Engineer: The target is a putative bacterial nucleotidyltransferase.

Target sequence: MNNTGLNNKYIEDINKIFAQYDQVEKVVLYGSRATGTYNERSDVDLVVFGENINRHIIIQIKNELEELNVPYLIDLIDYKTIDNENLVVHINRVGVEFYKKVTSDW

Starting binder sequence: QLAEARRLVERGEYDRAAVILHRALSSGRATFEEMREAARILIDLKKRGKLSPRGRAILRAALRLYLEKKHKFSPEERARIAQ

Here is the predicted structure of the unmutated complex.
Amino acid sequence: MNNTGLNNKYIEDINKIFAQYDQVEKVVLYGSRATGTYNERSDVDLVVFGENINRHIIIQIKNELEELNVPYLIDLIDYKTIDNENLVVHINRVGVEFYKKVTSDW
Amino acid sequence: QLAEARRLVERGEYDRAAVILHRALSSGRATFEEMREAARILIDLKKRGKLSPRGRAILRAALRLYLEKKHKFSPEERARIAQ
């Protein structure tokens, strides 16, 4: 997560929300913070992966992210719902892992 | 509309600022740069924590509207049409 301009505390707060949802398999950062062209006011552009994510779940996650006391607009989209191929190409080209589901060894 | 919203914020009229910013985002006439700046002011209003419950609802609607418009384009596409 080096060179994204994000404080580790904010990253931890965001990831705690993702960790509450077993349906969230992975989250990828894209956009200016992934390419290093960000400024202090740049959005946090995130895309979420998970076959079991539905509209209800994505809305719940977005609502929780909106309640965080962070100085950024957090922009979350579901990879499965992207209908602009240029956006998909961008994500695949520049995306960096932001969150990965932790599998418990029970 | 941005200049008016900034003046309202300076005067402590936060709910009214949120209304003006929501209208700007709804109009369809703002450039992406203007929409981004509107969103930045809305984030600042949220951080200040002085909005009424109605003002907070307007803020959420405004930010979601910005994101809906943003999601239709890649970052590269947005840069081209923000000219």

All structures and binding effects here are computed estimates that only experiments could confirm.

The first step is L63→D + K70→R + H71→N. On binder helix 4, L63 rests on target L73, K70 forms salt bridges with target D43, D45 and D75, and H71 hydrogen-bonds to D75 and touches target I77. What happens?

Analyst: A large predicted loss, with no reliable placement of the binder. Putting a charge beside the target's leucine may contribute, but the substitutions cannot be judged separately.

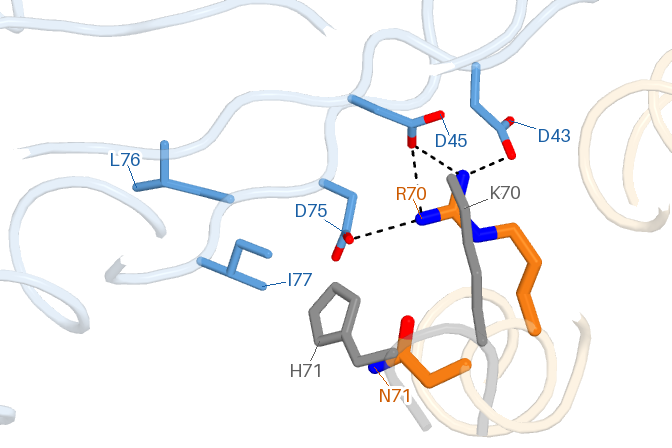
K70→R + H71→N near target D43, D45, D75 and I77, with old side chains gray, new ones orange and target residues blue. Throughout, dashed lines are the polar contacts of just the one model drawn; the discussion ignores those that don't recur across predictions.

Engineer: What about I43→N + K47→V + L67→H? On binder helix 3, I43 touches target L73 and K47 grazes target N69 and P71. On helix 4, L67 lies against target L73 and D75.

Analyst: This gives a predicted gain and becomes the parent sequence. N43 keeps the L73 contact and hydrogen-bonds to the backbone of target V70, while V47 meets N69 and H67 rests on D75. An amide plausibly suits the loop's exposed backbone, though this step alone cannot assign credit.

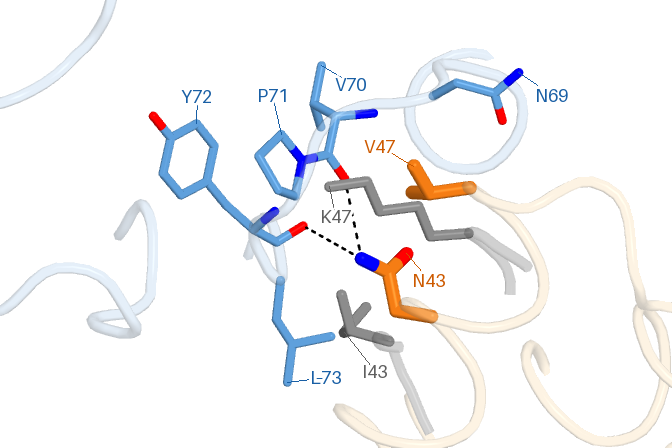
I43→N + K47→V beside the target loop from N69 to L73.

Engineer: Binder R56, on helix 4, forms a salt bridge with target E67. How does R56→F fare?

Analyst: It brings a predicted gain, so F56 joins the parent sequence. The ring lies against target E66 and E67, and binder R60 now hydrogen-bonds to the backbone of target N63. Covering the glutamates' nonpolar stems may be worth more than an exposed salt bridge.

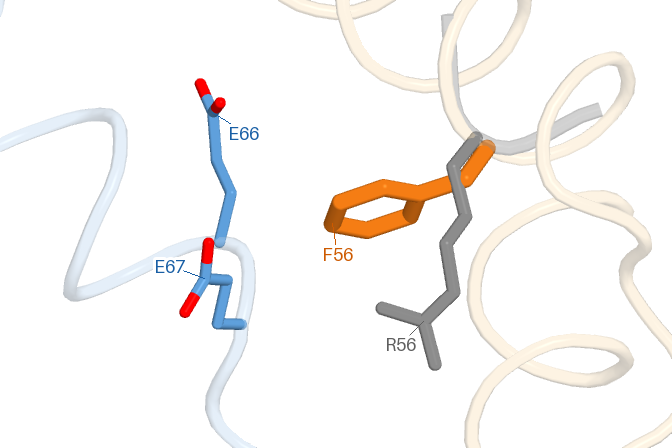
R56→F beside target E66 and E67.

Engineer: Next is N43→M + K70→A + H71→Q. N43 bonds to target V70, K70 pairs with the target's aspartate cluster, and H71 contacts target D75 and I77.

Analyst: The predicted loss is large, and no dependable pose emerges. Methionine cannot donate the side-chain hydrogen bond and alanine cannot form salt bridges, so separate anchors probably disappear together.

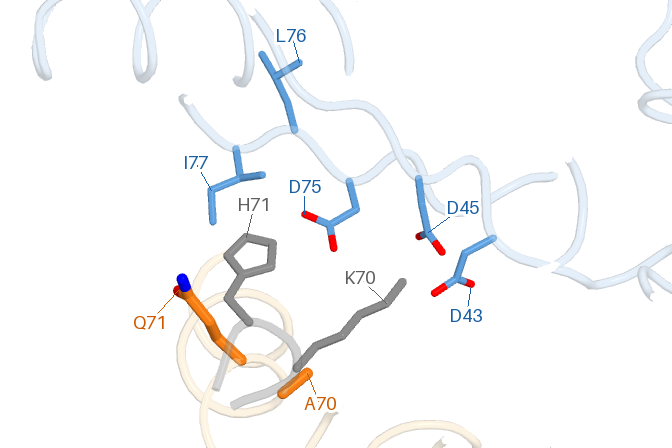
K70→A + H71→Q, overlaid on the parent's pose, near target D43, D45, D75 and I77.

Engineer: And A82→N, on binder helix 5, where alanine makes no lasting contact with the target?

Analyst: The prediction is essentially unchanged. Asparagine finds no stable partner either, which likely explains why, and the parent sequence keeps alanine.

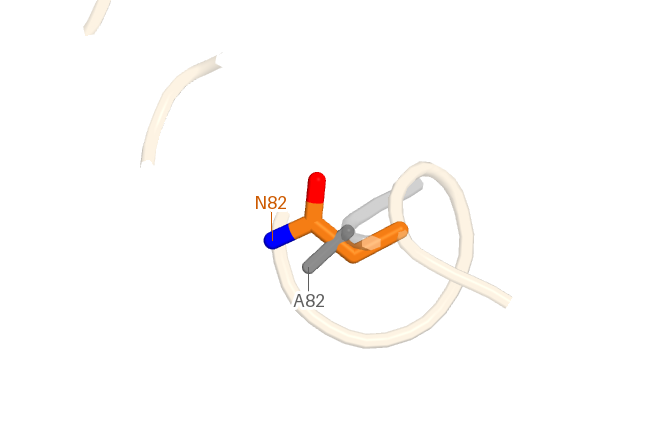
A82→N, with no target residue close enough to draw.

Engineer: Consider E33→D + N43→I + V47→Q, all on helix 3. E33 has no regular partner, N43 bonds to target V70, and V47 touches target N69.

Analyst: That produces a large predicted loss. D33 stays unengaged, I43 lies against target P71, Y72 and L73, and Q47 meets P71. The added packing may not repay the missing V70 bond, although contacts also change along helix 4.

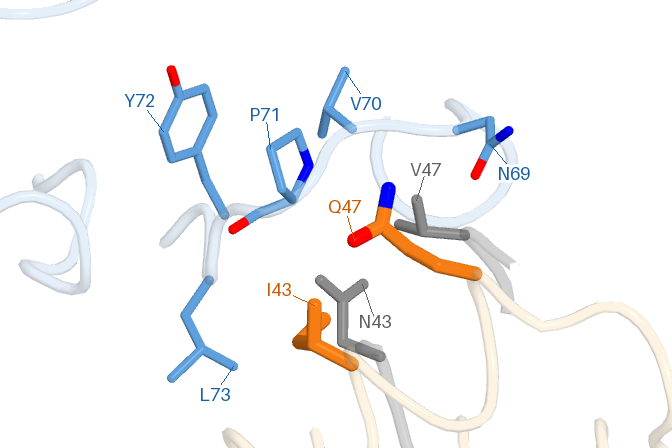
N43→I + V47→Q along target N69 to L73.

Engineer: Binder H67 rests on target D75. What does H67→R do?

Analyst: It leads to a predicted loss. Arginine forms salt bridges with target E66 and D75 and a hydrogen bond to the backbone of target I74. These contacts look favorable and do not explain the result.

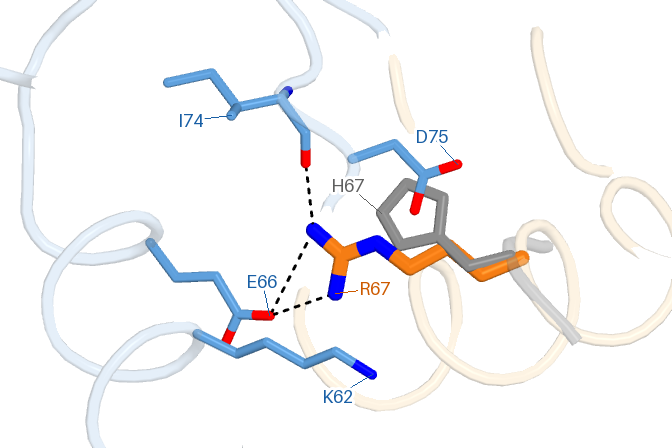
H67→R among target K62, E66, I74 and D75.

Engineer: What about N43→I alone? The asparagine bonds to target V70 and touches target L73.

Analyst: The result is a predicted loss. Isoleucine contacts target P71 and L73, but the backbone bond disappears, as does binder V47's contact with target N69. This suggests that the loop needs a hydrogen-bond partner here more than extra nonpolar surface.

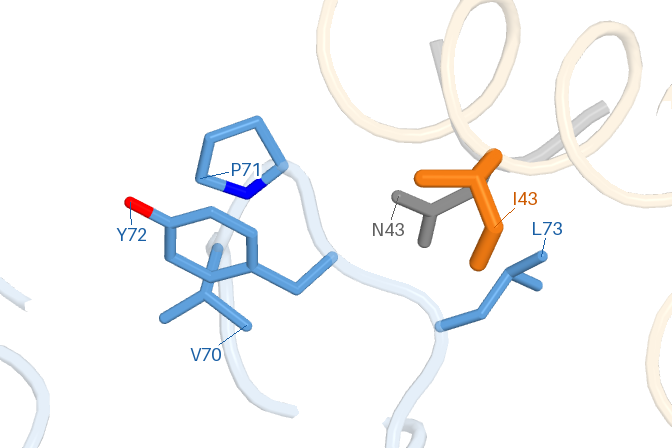
N43→I beside target V70, P71, Y72 and L73.

Engineer: Now A39→M + N43→M + E76→L. Binder A39 and N43 touch target L73, with N43 also bonding to V70. On helix 5, E76 hydrogen-bonds to target H90 and pairs with target R93.

Analyst: Together they give a predicted loss. Both methionines reach L73, but L76 has no lasting partner and the binder shifts. Giving up polar links at separate sites is a plausible cause.

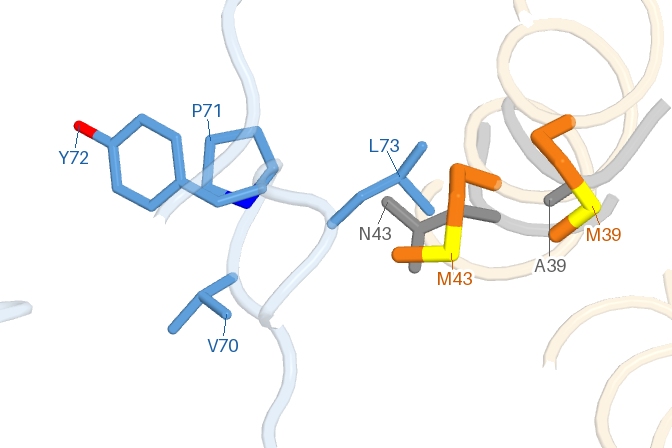
A39→M + N43→M near target V70 to L73.

Engineer: How about H67→R + K70→R + H71→R + K72→V on helix 4? Both histidines contact target D75, K70 bridges the aspartates, and K72's backbone bonds to target N84.

Analyst: A predicted loss follows. All three arginines pair with D75, but R71 sits near the positive target K62 and V72 only brushes N84. Repulsion may contribute, and H67→R is already unfavorable alone.

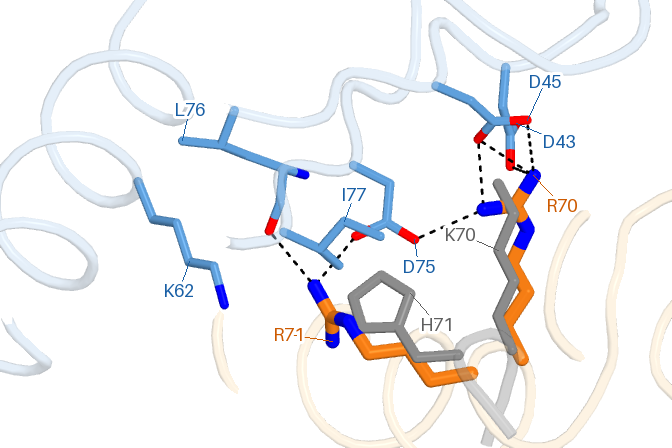
K70→R + H71→R near target D43, D45, K62 and D75.

Engineer: Take R40→Q + K70→R + H71→R. R40, on helix 3, touches target L73 and bonds to the backbone of target R41, close to its like charge. K70 meets the aspartates, and H71 meets target D75 and I77.

Analyst: There is little predicted change, and the parent sequence stays. Q40 keeps the backbone bond and R70 the salt bridges, while R71 only skims target I77 and L87. Preserving the charge at binder position 70 may be why the combination is tolerated.

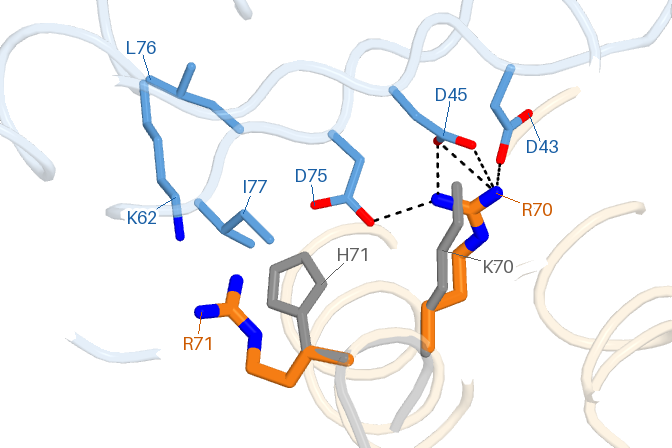
K70→R + H71→R with target D43, D45, K62, D75 and I77.

Engineer: And R40→Y + H67→Q + R78→M? R40 contacts target R41 and L73, H67 rests on target D75, and R78, on helix 5, grazes target D45.

Analyst: This comes out about level and is not carried forward. Y40 lies against R41, Q67 touches D75 and bonds to the backbone of target I74, and M78 is unengaged. Contacts gained and lost may roughly cancel.

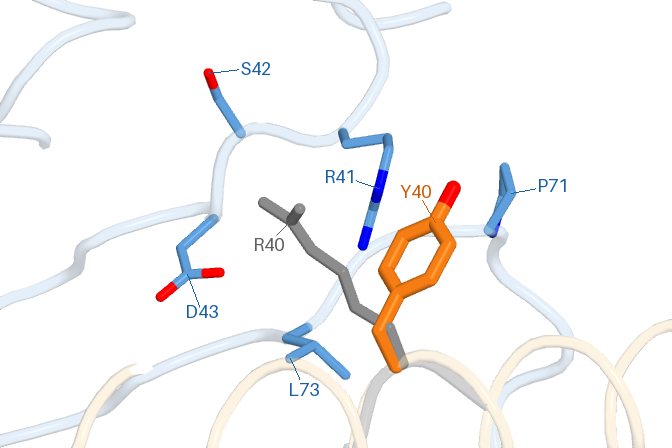
R40→Y near target R41, D43, P71 and L73.

Engineer: Next is D44→Q + V47→R + K72→N + A82→N. D44, on helix 3, pairs with target R41, V47 touches target N69, K72's backbone bonds to target N84, and A82 has no regular partner.

Analyst: A predicted gain makes this the parent sequence. R47 hydrogen-bonds to N69 and lies along target V70 and P71. N82 bonds to target N39, S42 and the backbone of T37, while Q44 and N72 make no lasting contact. The new bonds may drive the gain, but A82→N alone changes little, so any benefit from it seems to depend on the other substitutions.

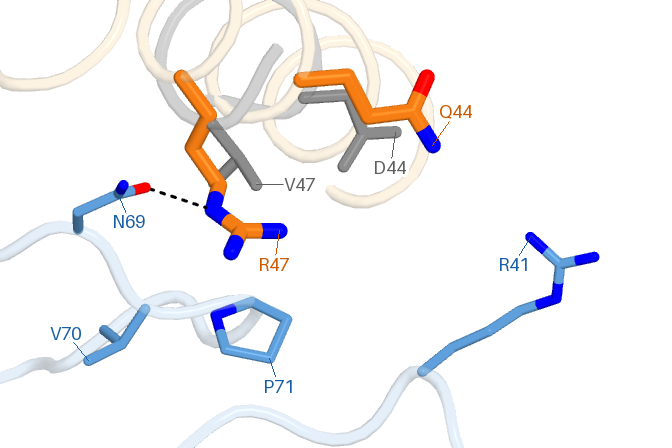
D44→Q + V47→R near target R41, N69, V70 and P71.

Engineer: Binder R36, on helix 3, now rests against target R41. What comes of R36→N?

Analyst: A large predicted loss. N36 has no stable partner, the binder shifts, and N43 loses its bond to target V70. The long arginine may help hold helix 3 in position despite the nearby like charge.

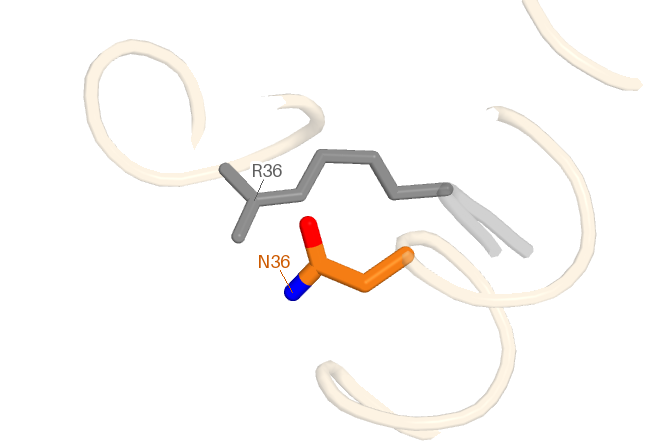
R36→N, with the old binder overlaid on the new pose and no target residue close enough to draw.

Engineer: What about R47→K + L63→F + H67→R + E76→M? On the target, R47 contacts N69 through P71, L63 brushes L73, H67 bonds to D75, and E76 engages H90 and R93.

Analyst: This step shows a large predicted loss, and the binder cannot be placed reliably. It includes the unfavorable H67→R and removes E76's charge, but individual contributions remain unknown.

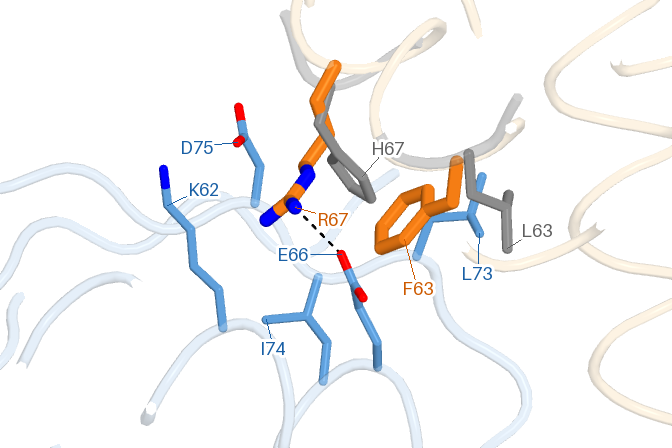
L63→F + H67→R near target E66, L73, I74 and D75.

Engineer: How does N43→I fare in the current parent sequence, where N43 still bonds to target V70 and touches target L73?

Analyst: Here the predicted loss is large. Isoleucine keeps only the L73 contact, and binder H67 loses its hydrogen bond to target D75. As before, the V70 backbone bond appears to help seat the binder.

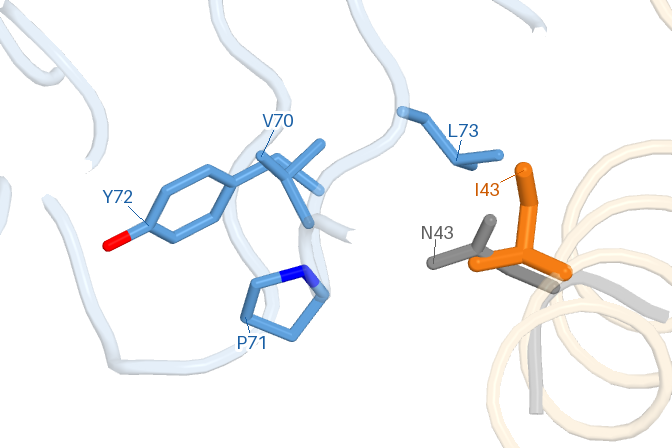
N43→I against target V70, P71, Y72 and L73.

Engineer: Which design is best overall?

Analyst: The one carrying I43→N + D44→Q + K47→R + R56→F + L67→H + K72→N + A82→N. It shows a large predicted gain over the start, with a confidently modelled interface.

Its sequence is: QLAEARRLVERGEYDRAAVILHRALSSGRATFEEMREAARILNQLKRRGKLSPRGFAILRAALRLYHEKKHNFSPEERARINQ

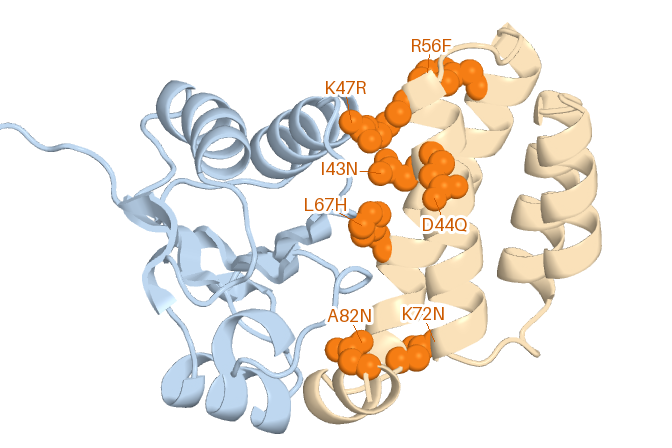
The final complex, with the target pale blue, the binder pale orange and side chains that differ from the start as orange spheres.

Engineer: What does this target want from a binder?

Analyst: Along the target loop from N69 to L73, the predictions favor hydrogen bonding combined with packing. The clearest case is asparagine at binder position 43, with arginine at 47 supported only in combination. Binder position 36 favors a long arginine over asparagine beside target R41.

The target's D43, D45 and D75 cluster appears to want a positive side chain at binder position 70, flanked by polar residues such as histidine at 67 and 71. On helix 5, E76 engages target H90 and R93, and N82 can reach target T37, N39 and S42. Phenylalanine at binder position 56 is favored when introduced, although its contacts do not persist in the final model.

The predictions argue against hydrophobic replacements at binder position 43, arginine at 67 despite its added salt bridges, and removing several polar anchors at once.